# Antibody substitutions against a PepSY-family target

The target was the peptidase propeptide and YPEB domain-containing protein of Loktanella salsilacus.

Target sequence: MRRHMTHLLLTFSLFMMLAPRVFAQGAVCLSSADMPAALARIYKEHPLATALTPQNLLIDIYVSAKGTWTMTITQPGGPACIIASGHDFSLMHRDGLVPATPT

Starting antibody Fv, numbered sequentially along each chain: VH: EVQLVESGGGLIQPGGSLRLSCSASEFTVSDNFMTWVRQAPGKGLEWVSIIFLFGHTDYADSVKGRFSISRDDSRNTLYLQMNSLRAEDTAVYYCARVKYIITGGRVAPAFDIWGQGTMVTVSS VL: QSALTQPPSASGSPGQSVTISCTGTRSDGGRYEYISWYQQHPGKAPKLIISENSKRASGVPARFSGSKSGNRASLTVSGLQTEDEADYYCSSDDEKKPGFVFGTGTKVTVL

Computed backbone of the complex, before any changes:
């Protein structure tokens, strides 16, 4: 995972700098300020959940009202990159594993 | 040259179906946001449908449930399947590329590449 | 739901300026934040002229300018030339759902 992500991120970053403002299929990286704006404006997706990996990489999940979703990973001080996207998002609850209730 | 070419238009009776094609040159359809826009004779432009980078789709309310946008990555081609056609669907249909300009928290769309259009006539 | 409204026509003599408005309010009180403008000559596809309210597309003459204040966007064609005779459309995206809206269109006539 680390070698594939590092190689892909480096290659994709060079491509993104040479072809600005055009999204390519696969891993897409934007600044941590621009990624939420792009997801909200383009996909109507807004933050739902956040978590940290043991390596202090930030994982965010964004969802839309119609159930589309995007998962991003952000390095400390670095860009946010899309690592997965899909549809039919669903939250599941289980007894004894109840997350904090949003208000 | 960067180019879009539509085909598949024609005369069809109400209730019929047609499939429009849009072939792209010098860029990859699946790497871009692609859209269909139509123009009834003597009328203005009307957005019809979009397909997103990861294959999600959306539609104008006037065509939702009747039209389906898709793409074929091996042929670098965008499609619009039109079912249950009505007289009000009569229009020139354009495919276009949507470019989002993203900088400093701003996200602004533009249709930067257009095809020449294909005419669909729905008439008894 | 909401439409972008443009005057149906505008005209000017060569060398004069013509300004086309594009105004709209969403039914939910939202805004069209970023307006793009398109020129369409008879029988041809639309062509992008202005994006981001005021940024000219590549190859578009400086006599085309765009601005926006509140719910009103404007396209100004200064130094009007005969080839500027065309239909002009504004466009924006929907704040709440994926999709786009086009203005009602303005036919510019050069007298």
């Amino acid at each position: 995972m680390r070698r594939h992500m590092t190689h892909l991120l480096l290659t994709f970053s060079l491509f993104m700098m040479l072809a600005p403002r055009v999204f390519a299929q696969g891993a897409v990286c934007l600044s941590s300020a621009d990624m939420p704006a792009a997801l909200a404006r383009i996909y109507k997706e807004h933050p739902l959940a956040t978590a940290l990996t043991p390596q202090n990489l930030l994982i965010d999940i964004y969802v839309s009202a119609k159930g589309t979703w995007t998962m991003t990973i952000t390095q400390p001080g670095g860009p946010a990159c899309i690592i997965a996207s899909g549809h039919d998002f669903s939250l599941m609850h289980r007894d004894g594993l109840v997350p904090a209730t949003p208000t | 040259e960067v180019q879009l070419v539509e085909s598949g238009g024609g005369l069809i009776q109400p209730g019929g179906s047609l499939r429009l094609s849009c072939s792209a040159s010098e860029f990859t359809v699946s790497d871009n946001f692609m859209t269909w826009v139509r123009q009834a004779p003597g009328k203005g432009l009307e957005w019809v449908s979009i397909i997103f980078l990861f294959g999600h789709t959306d539609y104008a309310d006037s065509v939702k449930g009747r039209f389906s946008i898709s793409r074929d990555d091996s042929r670098n081609t965008l499609y619009l399947q039109m079912n249950s056609l009505r007289a009000e669907d009569t229009a020139v249909y354009y495919c276009a590329r949507v470019k989002y300009i993203i900088t400093g928290g701003r996200v602004a769309p533009a249709f930067d590449i257009w095809g020449q259009g294909t005419m669909v006539t729905v008439s008894s | 739901q909401s439409a972008l409204t443009q005057p149906p026509s505008a005209s000017g003599s060569p060398g004069q300026s013509v300004t086309i408005s594009c105004t709209g309010t969403r039914s939910d009180g939202g805004r069209y934040e970023y307006i793009s403008w398109y020129q369409q000559h008879p029988g041809k596809a639309p062509k992008l002229i202005i994006s981001e309210n005021s940024k000219r597309a590549s190859g578009v003459p400086a006599r085309f300018s765009g601005s926006k204040s509140g719910n009103r966007a404007s396209l100004t064609v200064s130094g009007l030339q005969t080839e500027d005779e065309a239909d002009y459309y504004c466009s924006s995206d929907d704040e709440k759902k994926p999709g786009f809206v086009f203005g009602t269109g303005t036919k510019v006539t050069v007298l």

All structures and binding effects described here were computed, not measured.

## Light Glu95 to arginine

Predicted binding with arginine in place of light Glu95 worsened sharply. The glutamate in CDR-L3 had only grazed target Lys44, and the mutant could not be placed reliably. A positive charge was probably unwelcome near target Lys44 and Arg41.

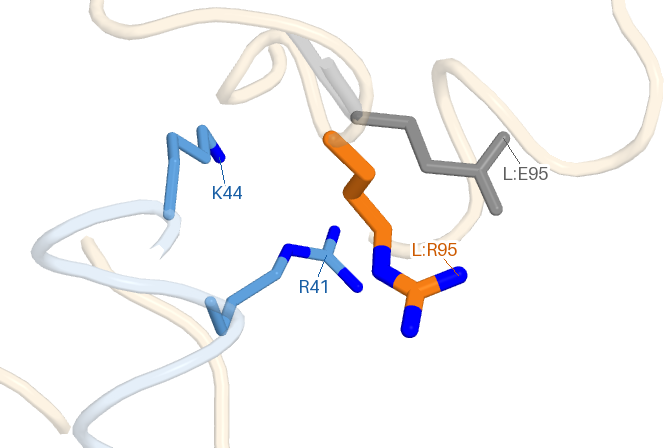
Light Glu95 (gray) and its arginine replacement (orange), overlaid on the parent pose near target Arg41 and Lys44 (blue). Each close-up shows one of several predicted models, with close polar atoms joined by dashes; only those that persist from model to model count as bonds in the text.

## Heavy His56 to aspartate

As for aspartate in place of heavy His56, the antibody was predicted to bind far worse. The CDR-H2 histidine had packed against target Tyr43, Thr68 and Gly86 and hydrogen-bonded to Ser85 and the Gly86 backbone. No dependable complex emerged, suggesting that a small carboxylate could not do the ring's double duty.

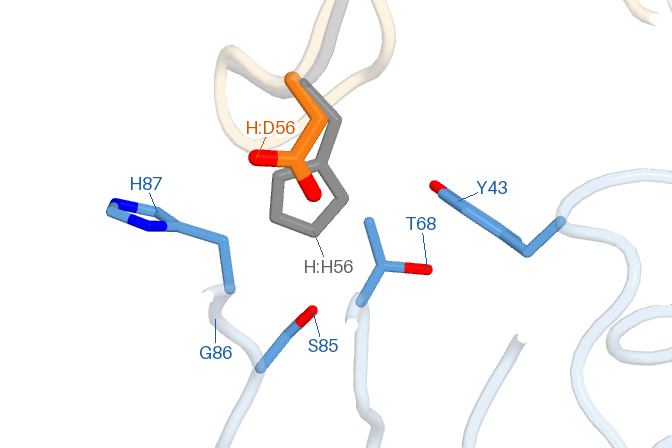
Aspartate at heavy 56, overlaid on the parent pose near target Tyr43, Thr68, Ser85 and Gly86.

## Heavy Leu53 to phenylalanine and Ile102 to methionine

For predicted binding, phenylalanine in place of heavy Leu53 with methionine in place of heavy Ile102 was highly detrimental. Leu53 had brushed target Gln25 and Tyr43, while Ile102, in CDR-H3, had rested on Leu30, Asp34 and Ala38. The mutant's placement was uncertain. Both substitutions kept hydrophobic character, so shape may have mattered at either site.

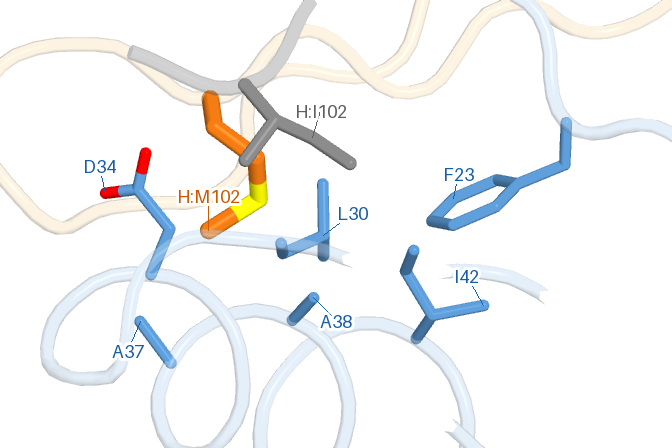
Methionine at heavy 102, overlaid on the parent pose near target Leu30, Asp34 and Ala38.

## Light Asp93 to glutamine

Modelled binding with glutamine in place of light Asp93 deteriorated greatly. The CDR-L3 aspartate had lain against target Arg41 and formed a salt bridge with it. A neutral amide cannot supply that charge pairing, which may explain why no convincing pose was found.

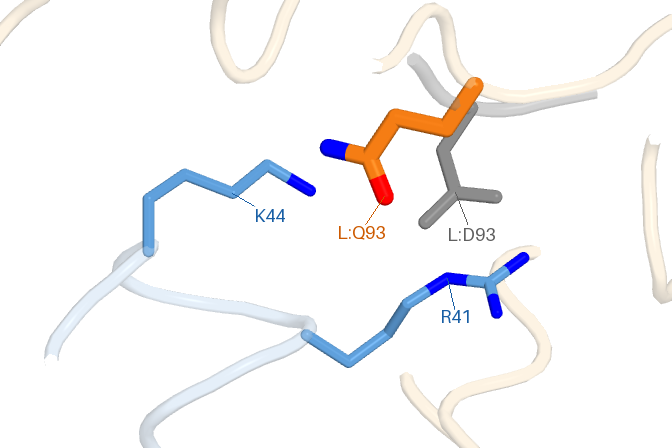
Glutamine at light 93, overlaid on the parent pose near target Arg41 and Lys44.

## Heavy Asp31 to lysine and Tyr100 to glutamate

With lysine in place of heavy Asp31 and glutamate in place of heavy Tyr100, the antibody ended up much worse in predicted binding. Asp31 had made no lasting target contact, whereas Tyr100 had covered target Ile42. The complex was left unresolved. Glutamate is a poor partner for isoleucine, although the lysine could also have contributed.

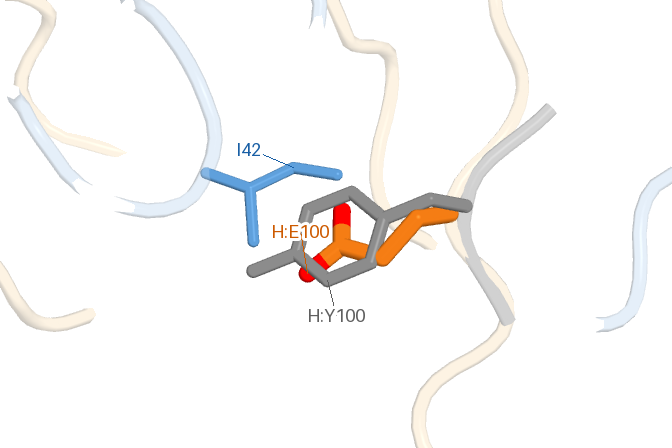
Glutamate at heavy 100, overlaid on the parent pose beside target Ile42.

## Heavy Phe52 to arginine and light Lys96 to serine

As far as predicted binding went, arginine in place of heavy Phe52 with serine in place of light Lys96 was neutral. Arginine kept the phenylalanine's packing on target Ile42 and Tyr43 and added a hydrogen bond to the Ile42 backbone. Serine gave up a faint contact with target Lys44.

Heavy Leu53 gained a backbone hydrogen bond to target Tyr43, and light Glu95 a salt bridge to Arg41. Heavy His56 lost its bond to target Gly86, and light Pro98 its packing on Lys44. Gains and losses apparently balanced, and the parent sequence was retained.

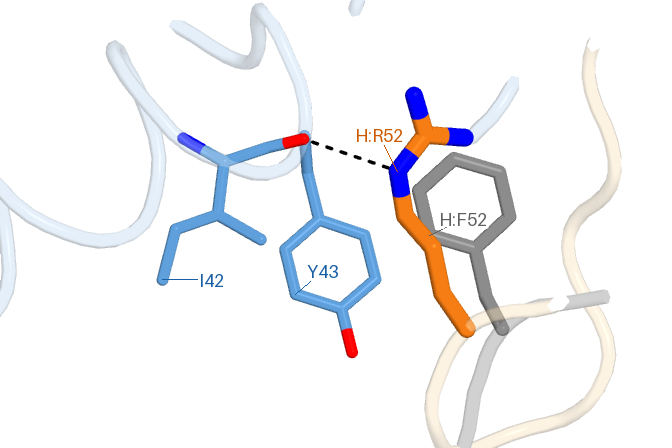
Arginine at heavy 52 beside target Ile42 and Tyr43.

## Light Asp93 to glutamate

Predicted binding with glutamate in place of light Asp93 worsened. Despite keeping the charge, glutamate lost the salt bridge and merely skimmed target Arg41 and Lys44. Heavy Val107 also lost its packing on target Ala38. The site appeared to need aspartate's short reach as well as its charge.

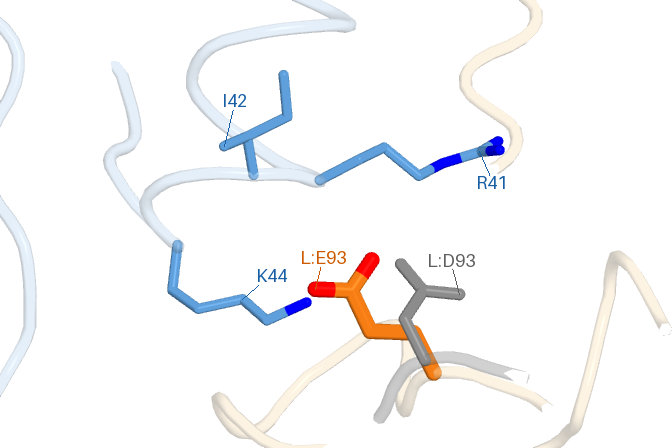
Glutamate at light 93 near target Arg41, Ile42 and Lys44.

## Heavy Thr57 to aspartate and light Asp93 to isoleucine

As for aspartate in place of heavy Thr57 with isoleucine in place of light Asp93, expected binding fell steeply. Thr57 had bonded to target Lys66 through its backbone, and Asp93 had paired with Arg41. No trustworthy pose remained. Removing the carboxylate was the likelier cause, given the other position 93 mutants, but it was not isolated here.

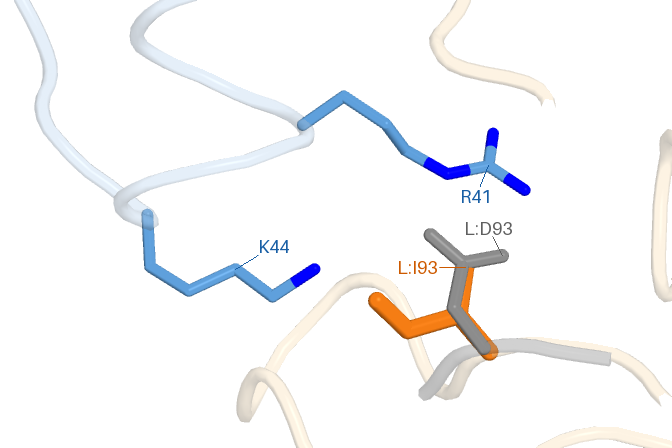
Isoleucine at light 93, overlaid on the parent pose near target Arg41 and Lys44.

## Heavy Tyr100 to glutamate and Thr103 to lysine

Glutamate in place of heavy Tyr100 with lysine in place of heavy Thr103 was severely detrimental to predicted binding. Thr103 had only brushed target Asp34, and the new complex could not be modelled with confidence. Both Glu100 mutants had now fared badly, implicating the ring over target Ile42, though each carried a second substitution.

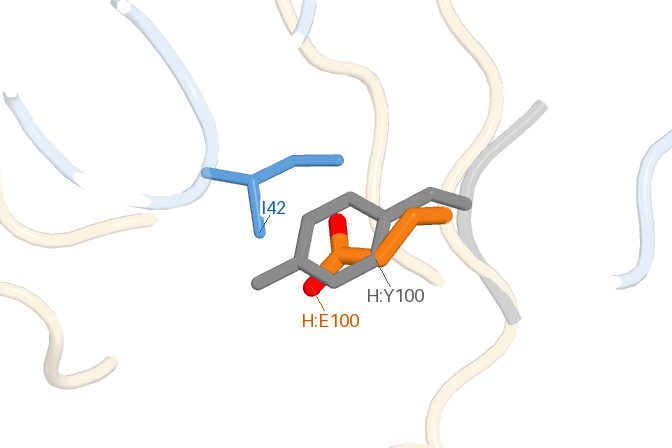
Glutamate at heavy 100, superposed on the parent pose next to target Ile42.

## Heavy Phe52 to lysine

Predicted binding with lysine in place of heavy Phe52 improved, and this mutant became the parent sequence. Lysine gave up packing on target Ile42 but hydrogen-bonded to its backbone, while still lying against Tyr43. Heavy Leu53 gained its backbone bond to Tyr43; the heavy His56 bond to Gly86 and the light Pro98 packing on Lys44 were lost.

A long hydrogen-bond donor seemed to suit this spot at the end of a target helix. Arginine had made the same bond without a net gain, however, and the contacts did not reveal whether its shape or the accompanying serine made the difference.

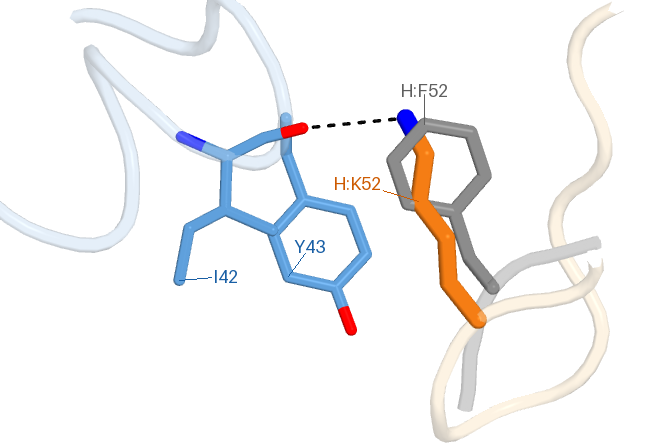
Lysine at heavy 52 beside target Ile42 and Tyr43.

## Heavy Gly105 to valine

With valine in place of heavy Gly105, the antibody was predicted to bind far worse. The glycine backbone had hydrogen-bonded to target Asp34; valine just reached Ala37, and the binding position shifted. A branched side chain probably hindered the close approach or backbone conformation that glycine allowed CDR-H3.

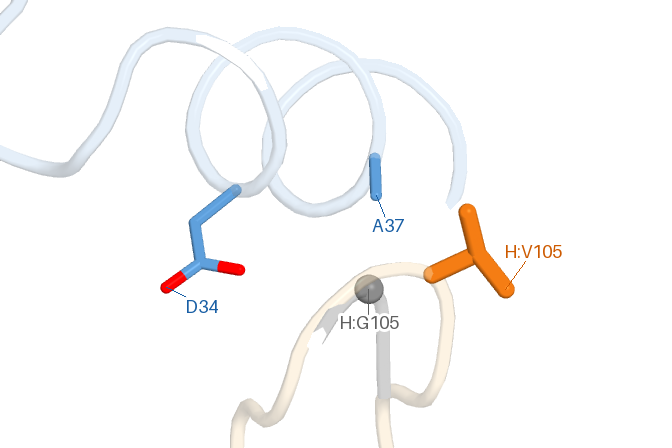
Valine at heavy 105 near target Asp34 and Ala37.

## Heavy Val107 to glycine

For computed binding, glycine in place of heavy Val107 was very damaging. Valine had nestled against target Ala37, Ala38, Arg41 and Ile42 along one helix face. The mutant had no well-defined pose, presumably because glycine left that surface uncovered and loosened the loop.

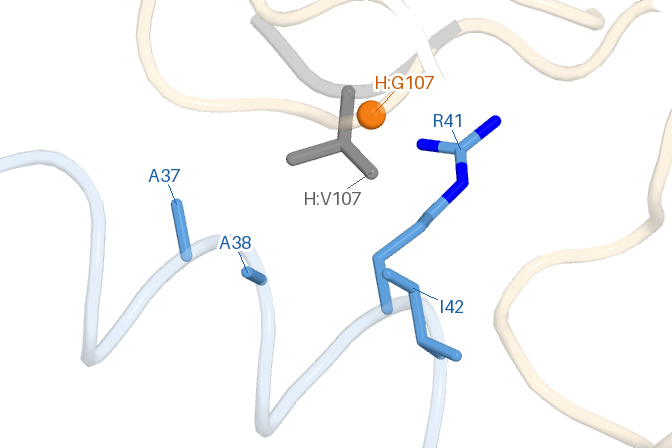
Glycine at heavy 107, overlaid on the parent pose near target Ala37, Ala38, Arg41 and Ile42.

## Heavy Phe54 to proline and Thr103 to arginine

Modelled binding with proline in place of heavy Phe54 and arginine in place of heavy Thr103 declined. Phenylalanine had covered target strand residues Val28, Ile82 and Ser85, whereas proline only grazed Tyr43 and Ser85. Arginine, like threonine, scarcely met target Asp34. The antibody shifted, and heavy His56 lost its bond to Ser85. Losing the aromatic ring was a plausible but unisolated cause.

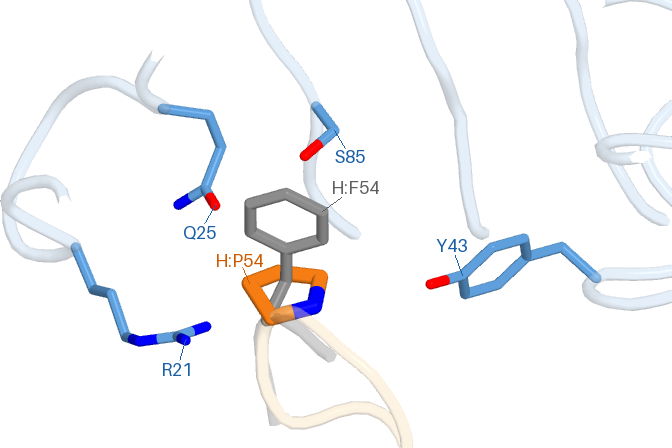
Proline at heavy 54 near target Tyr43 and Ser85, with the parent antibody overlaid on the new pose.

## Heavy Lys99 to glutamate and light Pro98 to aspartate

As for glutamate in place of heavy Lys99 with aspartate in place of light Pro98, the antibody ended up with better predicted binding, and both were carried into the parent sequence. Heavy 99 made no persistent target contact in either form. Proline had lightly touched target Lys44, whereas aspartate formed a salt bridge with Lys66, which lost its bond to the heavy Thr57 backbone. The bridge and the more negative overall charge could both have suited this basic patch, so neither substitution earned sole credit.

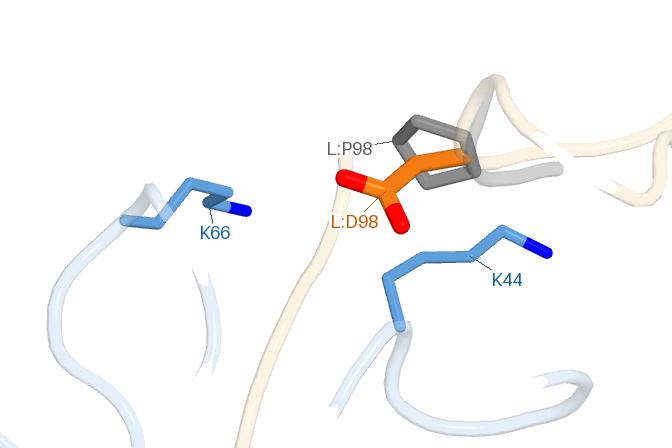
Aspartate at light 98 near target Lys44 and Lys66.

## Heavy Val107 to tryptophan and light Glu33 to glutamine

Tryptophan in place of heavy Val107 with glutamine in place of light Glu33 was strongly detrimental to predicted binding. Tryptophan reached target Met5, Leu30 and Asp34 and made a backbone hydrogen bond to Arg41, but left Ile42. Glutamine reduced a CDR-L1 salt bridge with Arg41 to a hydrogen bond.

The antibody moved: heavy Leu53 met target Met5, heavy Ile102 left Asp34 and Ala38, and heavy Gly104 lost its backbone bond to Asp34. The bulky ring may have displaced its neighbours, though the lost charge could also have mattered.

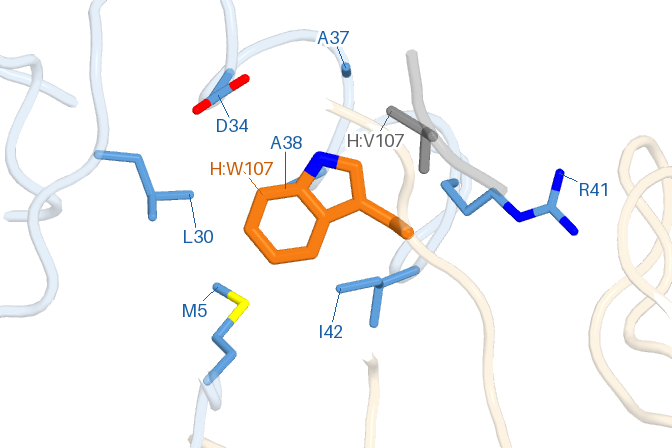
Tryptophan at heavy 107 among target Met5, Leu30, Asp34, Ala37, Ala38, Arg41 and Ile42.

## Heavy Phe33 to tyrosine

Predicted binding with tyrosine in place of heavy Phe33 worsened dramatically. The CDR-H1 ring had sat against target Ile42 and Tyr43, and the mutant found no reliable placement. The added hydroxyl perhaps lacked room or a polar partner.

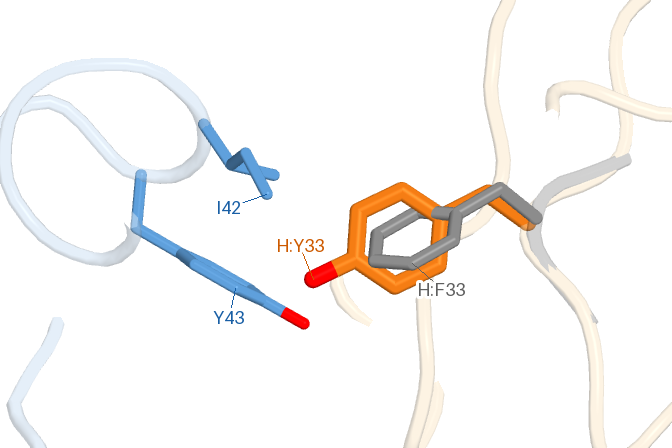
Tyrosine at heavy 33, overlaid on the parent pose near target Ile42 and Tyr43.

## Heavy Ile102 to glycine

With glycine in place of heavy Ile102, the antibody was expected to bind much worse. Isoleucine's packing on target Leu30, Asp34 and Ala38 vanished, and the pose changed. Heavy Phe54 picked up target Val28, but heavy Phe33 left Tyr43. The isoleucine had apparently helped to seat CDR-H3.

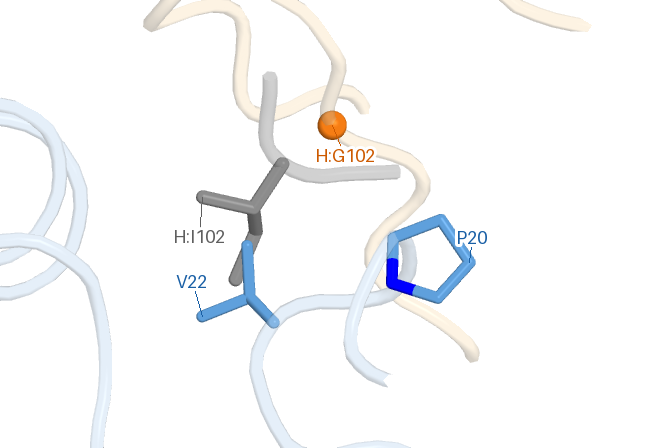
Glycine at heavy 102 with target Pro20 and Val22, the parent antibody overlaid on the new pose.

## The resulting design and the target's preferences

The best design carried heavy Lys52, heavy Glu99 and light Asp98. It had a confidently modelled interface and was predicted to bind far better than the starting antibody.

Final sequence: VH: EVQLVESGGGLIQPGGSLRLSCSASEFTVSDNFMTWVRQAPGKGLEWVSIIKLFGHTDYADSVKGRFSISRDDSRNTLYLQMNSLRAEDTAVYYCARVEYIITGGRVAPAFDIWGQGTMVTVSS VL: QSALTQPPSASGSPGQSVTISCTGTRSDGGRYEYISWYQQHPGKAPKLIISENSKRASGVPARFSGSKSGNRASLTVSGLQTEDEADYYCSSDDEKKDGFVFGTGTKVTVL

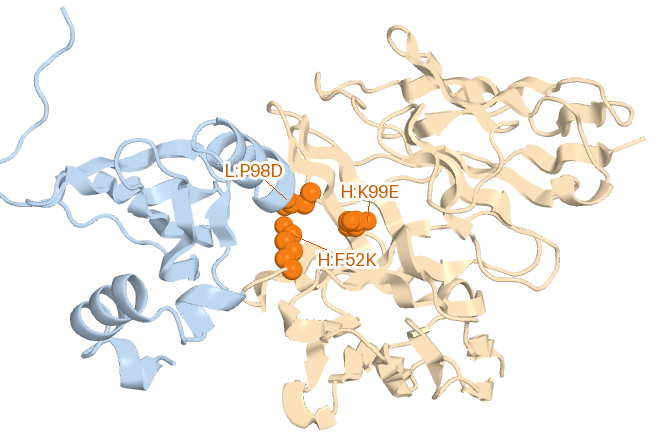
The final complex, with the target pale blue, the antibody pale orange and the substituted side chains as orange spheres.

The predictions favored closely fitted hydrophobic side chains along the target helix: heavy Phe33, Tyr100, Ile102 and Val107, with heavy Gly105 bringing the backbone up to target Asp34. Heavy Phe54 and His56 covered the target strands, the histidine also supplying a hydrogen bond, and lysine at heavy 52 engaged the target Ile42 backbone.

Acidic partners were favored for the target's basic residues: light Glu33 and Asp93 for Arg41, and heavy Asp58 and light Asp98 for Lys66. The predictions argued against lengthening or neutralizing light Asp93, making light 95 positive, replacing heavy His56 with an acid, stripping the side chains from heavy 102 or 107, and adding bulk at heavy 33 or 105.